Target: thymidylate kinase from Streptomyces (the sequence may be one domain of it), MAWGHDEPAIARFLREVATAVEPARVTVVYVEDDPATALRRAVDREGPDWENWYLTKLAASPGTRSVHDLPSAAAHLRHETALTHRLLAATPWHVLTVNVADLDALRTAQHVRDHLAAVLGIKG
Starting binder, a 65-residue minibinder: EKVVVLYGPEYDYKESSEISDDLVEALLEEIAKLGEAPLNGDKLYHVKVLEINGKEVIIIYEKEN

Computed backbone of the complex, before any changes:
């Protein structure tokens, strides 16, 4: 399955989310890290065999055929993120972007939890 | 009234168990802790997880006391 998403695919994803949550008032908490940092962490953790597999999979995908190294993969991920933010801005939803810099999954989740507590009005 | 947790495409690689799979599990654990907030005027909420196009979407329903 292709991992590179184009604008229609992202729009379809957000439409399905809207179907699941509307007509309620919605706040979206959008969790992101710097793509270059996130990819470097993945390679450091998984090793060069994973890196080759990842890049090969992207290169085989119609939307990411120009991707051939980590910098071009990171650039594509930034493009997908920009498309997503633009499409989110067209929704009636309030969007809170939580940028987590170089955190593992547990620390990322704890950081996001603090933001969720604030959004939900919970002290904790 | 609802909070939706989404994550960027940098988390969309299934072989990175410490990022994508572990992130969702860690989020669900931390969100469960929020659901045990004190009762003295605090809000109660529920959590639902959906899978849309291979992506897990976490939805939190906020309710009035």
């Amino acid at each position: 399955m292709a991992w590179g998403h184009d604008e229609p695919a992202i729009a379809r994803f957000l439409r399905e989310v809207a179907t699941a949550v509307e007509p309620a008032r919605v706040t979206v908490v959008y969790v992101e890290d710097d793509p270059a940092t996130a990819l470097r962490r993945a390679v450091d953790r998984e090793g060069p065999d994973w890196e080759n597999w990842y890049l090969t999979k992207l290169a085989a995908s119609p939307g990411t055929r120009s991707v051939h190294d980590l910098p071009s993969a990171a650039a594509h991920l930034r493009h997908e993120t920009a498309l997503t933010h633009r499409l989110l801005a067209a929704t009636p939803w309030h969007v809170l972007t939580v940028n987590v810099a170089d955190l593992d999954a547990l620390r990322t989740a704890q950081h996001v939890r603090d933001h969720l507590a604030a959004v939900l009005g919970i002290k904790g | 009234e609802k909070v939706v947790v989404l994550y960027g495409p940098e988390y969309d690689y299934k072989e990175s168990s410490e990022i994508s799979d572990d992130l969702v599990e860690a989020l669900l654990e931390e969100i469960a802790k929020l659901g045990e907030a004190p009762l003295n005027g605090d809000k109660l909420y529920h959590v639902k997880v959906l899978e849309i196009n291979g992506k897990e979407v976490i939805i939190i329903y906020e309710k009035e006391n």
Every structure and every binding outcome below was computed by a model; none was measured.

Step 1 made the replacement G8L. G8 sat in the loop after the binder's first strand, where its backbone paired with the backbone of the target's V31. Per the model, binding after G8L moved far downward relative to the best design so far, and the starting design was kept. L8 only grazed V31, and the backbone pairing was gone. Nearby, P9 lost L77 and E80, and E10 lost its hydrogen bond to the backbone of D33. The likely reason is size: a bulky side chain where there had been none probably pushed the loop off the target.

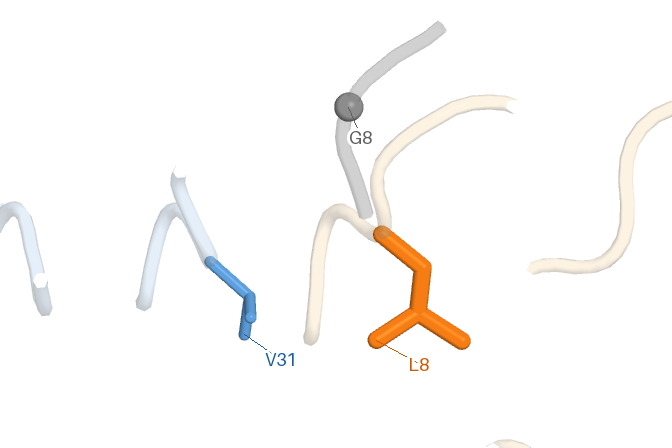
Close-up of G8L, with the old side chain in gray, the new one in orange and the target's V31 in blue. Only one of the repeated predictions is pictured each time, with dashes for its possible hydrogen bonds; the discussion ignores those that don't recur across predictions.

Step 2 made the replacement K2G at the start of the first strand. K2 paired through its backbone with the target's R25 and T27, while its side chain lay against V21 and A24 and hydrogen-bonded to the backbone of V21. Predicted affinity for the K2G variant went down, so K2 stayed. G2 kept the backbone pairing but had no side chain to reach V21 or A24, and that missing reach is the probable cost.

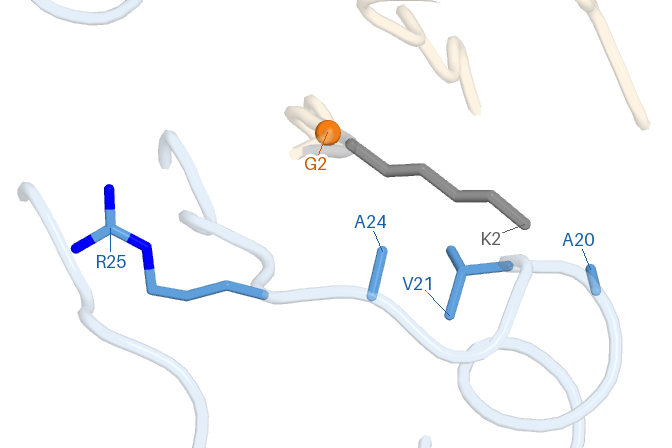
Close-up of K2G, with the target's A20, V21, A24 and R25 drawn.

Step 3 joined two replacements, V3G + E15W. V3, in the first strand, touched the target's L120; E15, near the start of the helix, lay against W50 and W53. Introducing V3G + E15W gave a large predicted decline in binding, and neither was carried forward. The model could not settle on a trustworthy placement for the variant, so there were no new contacts to read. Losing the valine's nonpolar side chain may have hurt, but the pair was never split and the blame cannot be assigned.

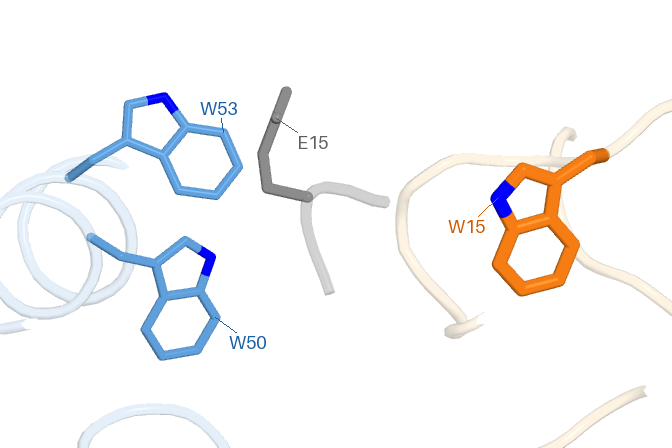
Close-up of E15W, with the target's W50 and W53 drawn.

Step 4 joined E10L + L23D. E10, in the loop before the helix, rested on the target's E32 and A38 and hydrogen-bonded to the backbone of D33. L23, midway along the helix, touched T108. E10L + L23D vs. the best design so far (predicted binding): large advantage to the best design so far, which stood. L10 made only slight contact with Y54 and L77, D23 held nothing steadily, and the whole binder shifted. Leucine cannot replace glutamate's side-chain hydrogen bond, and aspartate put a charge where a nonpolar group had been; either could have contributed.

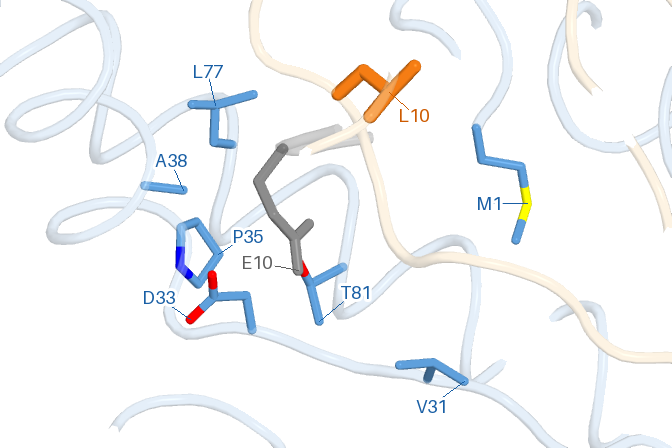
Close-up of E10L, with the target's M1, V31, D33, P35, A38, L77 and T81 drawn.

Step 5 made the replacement I31Y, in the loop just after the helix, where I31 touched the target's L116. It was the I31Y variant whose binding was assessed here, and that binding was predicted to be weaker than that of the best design so far, so I31 was retained. Y31 found no lasting partner on the target. Contacts from I19 to R45 and from L27 and E30 to A109 also went, although Y7, Y11 and Y13 gained some. Tyrosine is larger and more polar than isoleucine, which probably suited the place beside L116 less well.

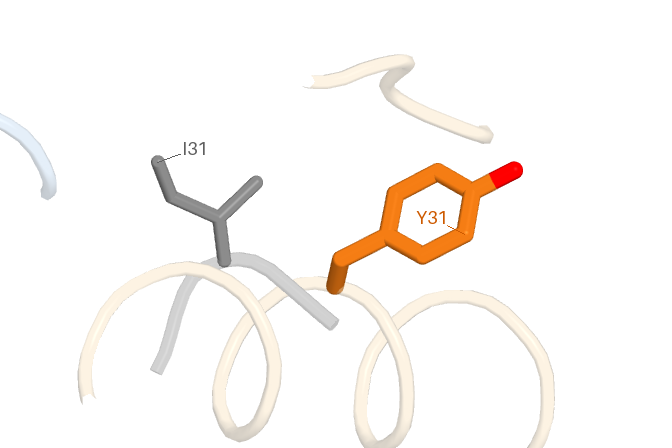
Close-up of I31Y, with no target residue close enough to be drawn.

Step 6 joined S16N + I19V, both in the helix. S16 was only loosely near the target's E46 and W50, while I19 lay against R45. Per the model, binding after S16N + I19V moved neither up nor down relative to the best design so far, and the design was left unchanged. N16 sat loosely near A38, A42 and R45, and V19 near R41, L103 and A105. Both changes were modest in size, which may be why little happened, though two opposite effects could also have cancelled.

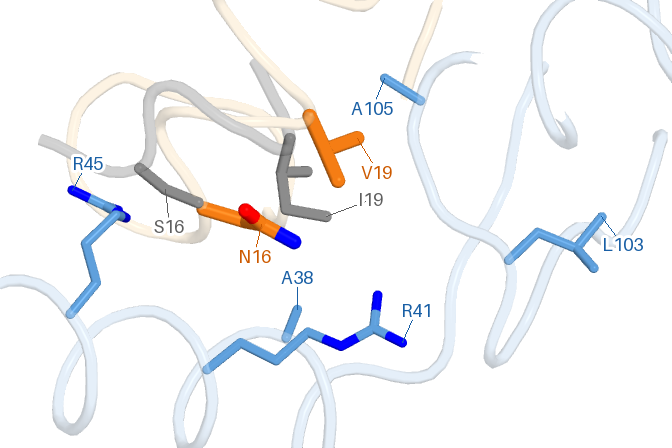
Close-up of S16N + I19V, with the target's A38, R41, R45, L103 and A105 drawn.

Step 7 made the replacement L27F, towards the end of the helix, where L27 lay against the target's A109 and V112. Predicted affinity for the L27F variant went down, and L27 was kept. F27 touched the same two residues, and K14 even gained a salt bridge with D33, but I19 lost R45 and L34 lost A117. The ring's extra bulk may have been harder to accommodate, although its own contacts do not show a loss.

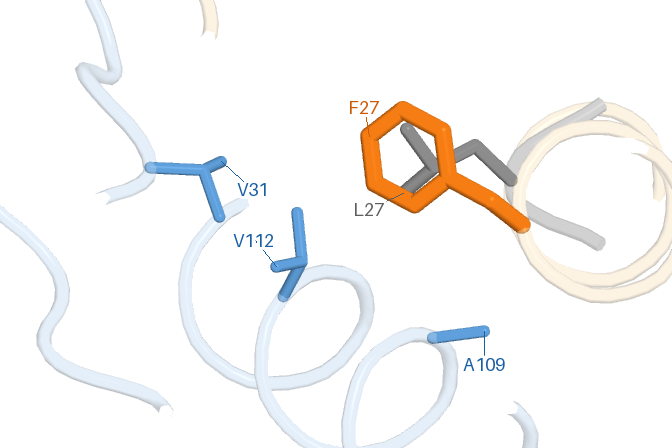
Close-up of L27F, with the target's V31, A109 and V112 drawn.

Step 8 made the replacement V49L in the third strand, at a position with no steady contact with the target. Introducing V49L gave a predicted improvement in binding, and L49 was carried forward. L49 did not touch the target either, and several contacts elsewhere disappeared: Y13 with W3, I19 with R45, L34 with L116. The contacts do not explain the gain.

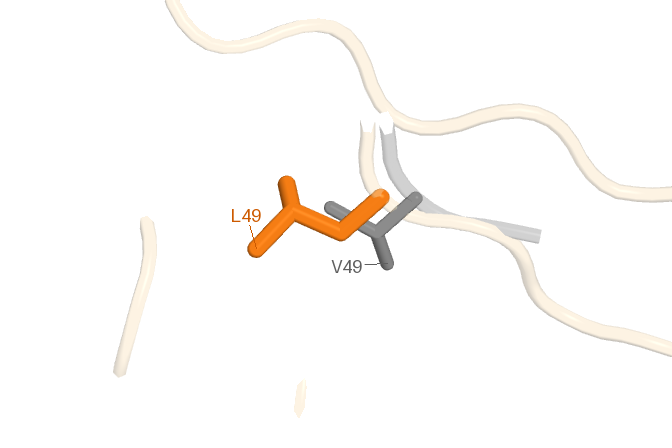
Close-up of V49L, with no target residue close enough to be drawn.

Step 9 returned to position 27 with L27Y, now on the design carrying L49. L27 still lay against the target's A109 and V112. L27Y vs. the best design so far (predicted binding): large advantage to the best design so far, so L27 stayed again. Y27 kept V112, left A109, and reached R113 and L116. Elsewhere L6 lost Y30 and A26 lost A105. As with phenylalanine, a bulky aromatic ring seems a poor substitute for leucine here.

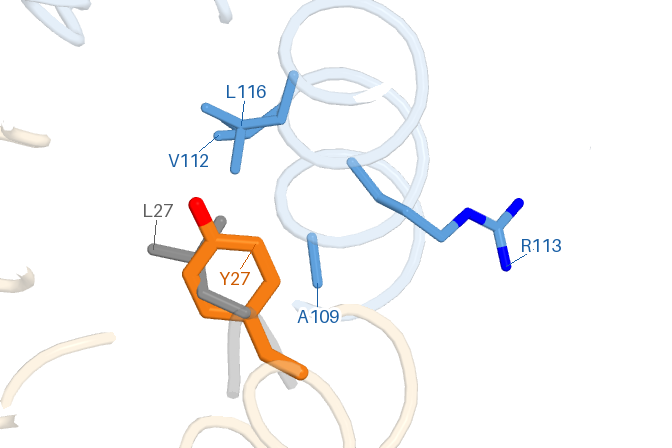
Close-up of L27Y, with the target's A109, V112, R113 and L116 drawn.

Step 10 made the replacement L6Q in the first strand. L6 nestled its side chain among the target's F13, V28 and Y30 while its backbone paired with V29 and V31. It was the L6Q variant whose binding was assessed here, and that binding was predicted to be far weaker than that of the best design so far; L6 was restored. The model gave no reliable placement, so the new contacts are unknown. The plausible reason is polarity: glutamine is poorly matched to a largely nonpolar pocket.

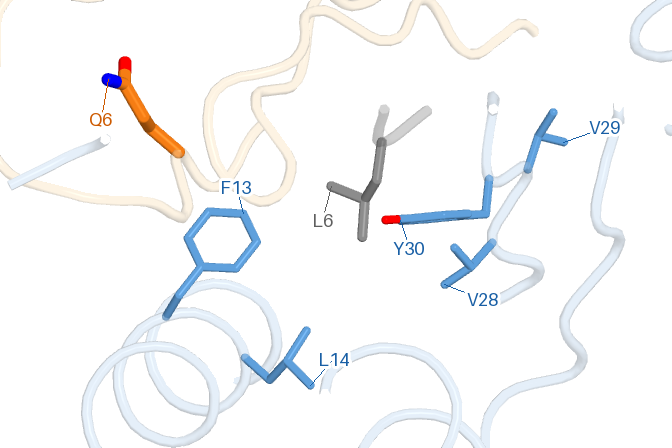
Close-up of L6Q, with the target's F13, L14, V28, V29 and Y30 drawn.

Step 11 made the replacement V4A, also in the first strand, where V4 paired through its backbone with the target's T27 and V29. Per the model, binding after V4A moved downward relative to the best design so far, and V4 was kept. A4 preserved both backbone pairings, so those cannot account for the change. Alanine offers less nonpolar surface than valine, which may be the cause; V3 also lost L120.

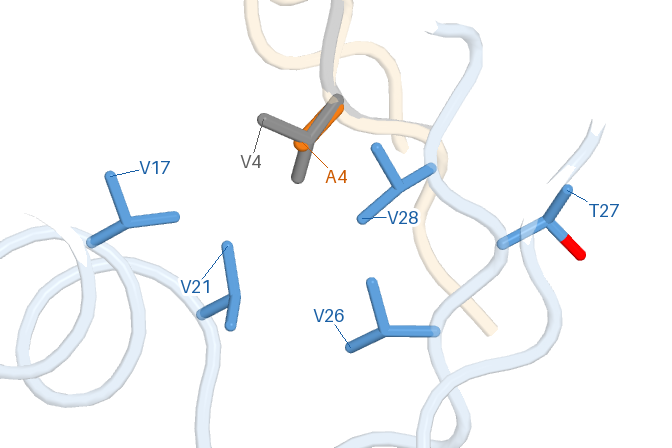
Close-up of V4A, with the target's V17, V21, V26, T27 and V28 drawn.

Step 12 made the replacement K33A in the second strand, where K33 stood near the target's R113, positive charge beside positive charge. Predicted affinity for the K33A variant went down, and K33 remained. A33 had no steady contact with the target. Removing a like-charge neighbor would be expected to help, so the contacts at this position do not explain the result; L6 lost Y30 and Y13 lost A42 elsewhere.

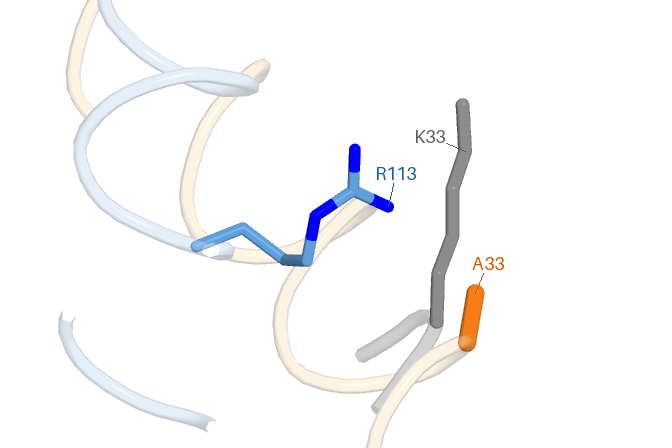
Close-up of K33A, with the target's R113 drawn.

Step 13 made the replacement S16T near the start of the helix, where S16 was only faintly in touch with the target's W53. Introducing S16T gave a predicted decline in binding, and S16 stayed. T16 was just as faintly in touch with E46. E10 exchanged E32 for D33, and A26 lost A105. Nothing in these small shifts accounts clearly for the outcome.

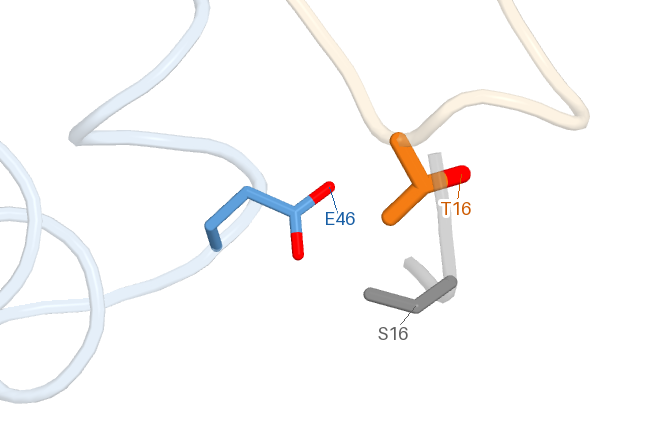
Close-up of S16T, with the target's E46 drawn.

Step 14 made the replacement D22L, midway along the helix, where D22 lightly brushed the target's A105. D22L vs. the best design so far (predicted binding): advantage to the variant, and L22 was carried forward. L22 settled against A105 and L106 as the binder shifted; V3 gained V119, while Y13 lost A42 and W50. A nonpolar side chain probably suits this nonpolar patch better than a charged one.

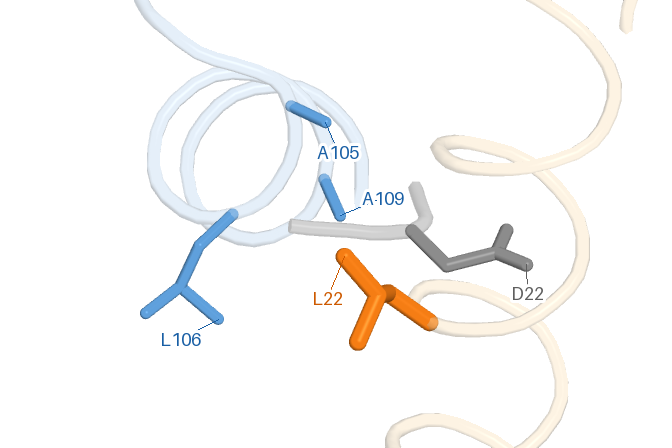
Close-up of D22L, with the target's A105, L106 and A109 drawn.

Step 15 joined D12T + Y45R. The binder's D12, in the loop before the helix, formed a salt bridge with the target's R45. The binder's Y45, in the third strand, lay against L120 and I122 and hydrogen-bonded to the backbone of L120. It was the D12T + Y45R variant whose binding was assessed here, and that binding was predicted to be stronger than that of the best design so far; both were carried forward. T12 rested on W50. The binder's new R45 lay against F13, hydrogen-bonded to the backbone of A2 and formed a salt bridge with E16. That opposite-charge pairing is a likely contributor, but the two replacements were never separated.

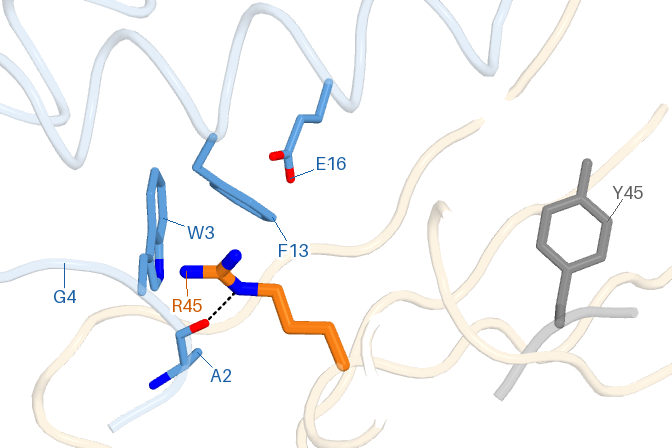
Close-up of Y45R, with the target's A2, W3, G4, F13 and E16 drawn.

Step 16 returned to position 2 with K2Y. K2 still touched the target's V21, hydrogen-bonded to its backbone and paired with R25 and T27. Per the model, binding after K2Y moved downward relative to the best design so far, and K2 was kept. Y2 retained the backbone pairing and touched more of the target, namely V21, E22, A24 and V26, but lost the side-chain hydrogen bond to V21. K2G lost it too, so that bond may matter here.

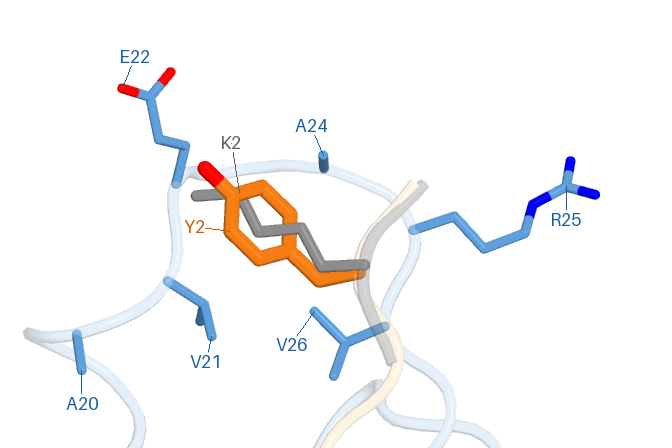
Close-up of K2Y, with the target's A20, V21, E22, A24, R25 and V26 drawn.

Step 17 made the replacement P9E in the loop before the helix, where P9 lay against the target's L77 and E80. Predicted affinity for the P9E variant went down by a large margin, and P9 stayed. E9 touched W3 instead and stood close to E80. Two negative charges side by side repel, which probably explains at least part of the loss.

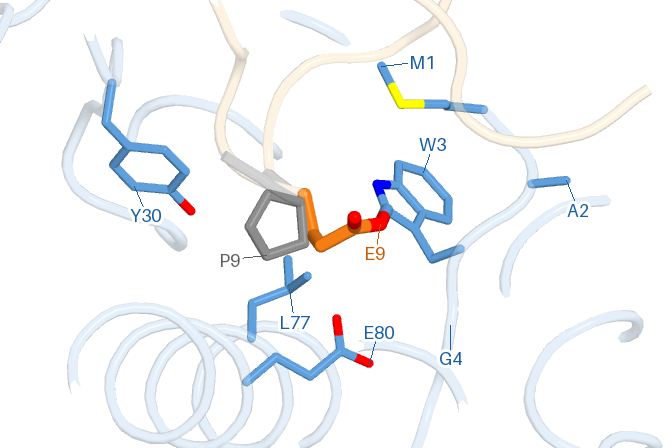
Close-up of P9E, with the target's M1, A2, W3, G4, Y30, L77 and E80 drawn.

Step 18 joined E1D + I60S. E1, at the very start of the chain, was loosely near the target's R25 and T27; I60, in the last strand, lay against F13 and V17. Introducing E1D + I60S gave a large predicted decline in binding, and neither was carried forward. D1 formed a salt bridge with R25, while S60 held nothing steadily. Losing isoleucine's nonpolar contact is the likelier cause, but the pair was not tested apart.

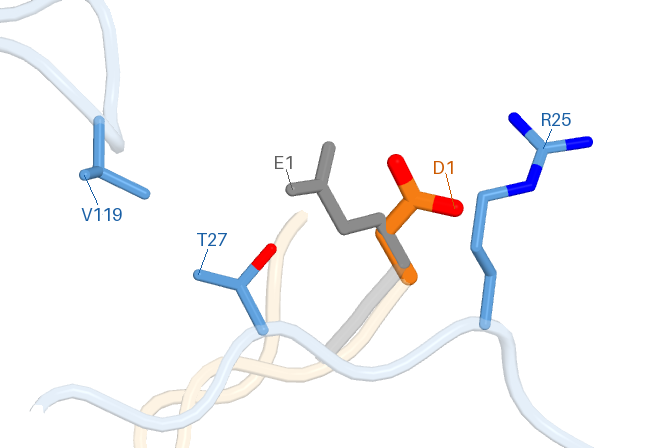
Close-up of E1D, with the target's R25, T27 and V119 drawn.

The best design overall was the one from step 15, carrying V49L, D22L, D12T and Y45R, with predicted binding far stronger than the start's.
Final binder: EKVVVLYGPEYTYKESSEISDLLVEALLEEIAKLGEAPLNGDKLRHVKLLEINGKEVIIIYEKEN

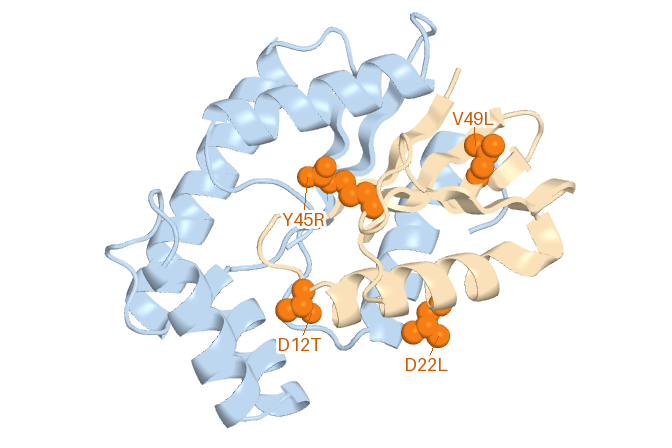
The whole final complex, with the target in pale blue, the binder in pale orange and the side chains that differ from the start as orange spheres.

The predictions favor a binder whose first strand pairs with the target's strand from R25 to V31. Along it, position 2 favors lysine, position 4 valine over alanine, and position 6 a nonpolar side chain such as leucine, facing F13 and V28. At the strand's end, glycine at 8 and proline at 9 look worth keeping: avoid bulk at 8 and negative charge beside E80. E10, bonded to the backbone of D33, also looks useful, though it was tested only alongside L23D.

On the helix, nonpolar side chains suit the surface from A105 to L116: leucine at 22 rather than aspartate, and leucine at 27 rather than phenylalanine or tyrosine. Isoleucine at 31 was favored over tyrosine. Near F13 and E16, arginine at 45 and isoleucine at 60 look promising, but each was tested only with a partner. The preferences for L49, K33 and S16 over threonine remain unexplained by contacts, a reminder that a position can matter to the prediction without a clear grip on the target.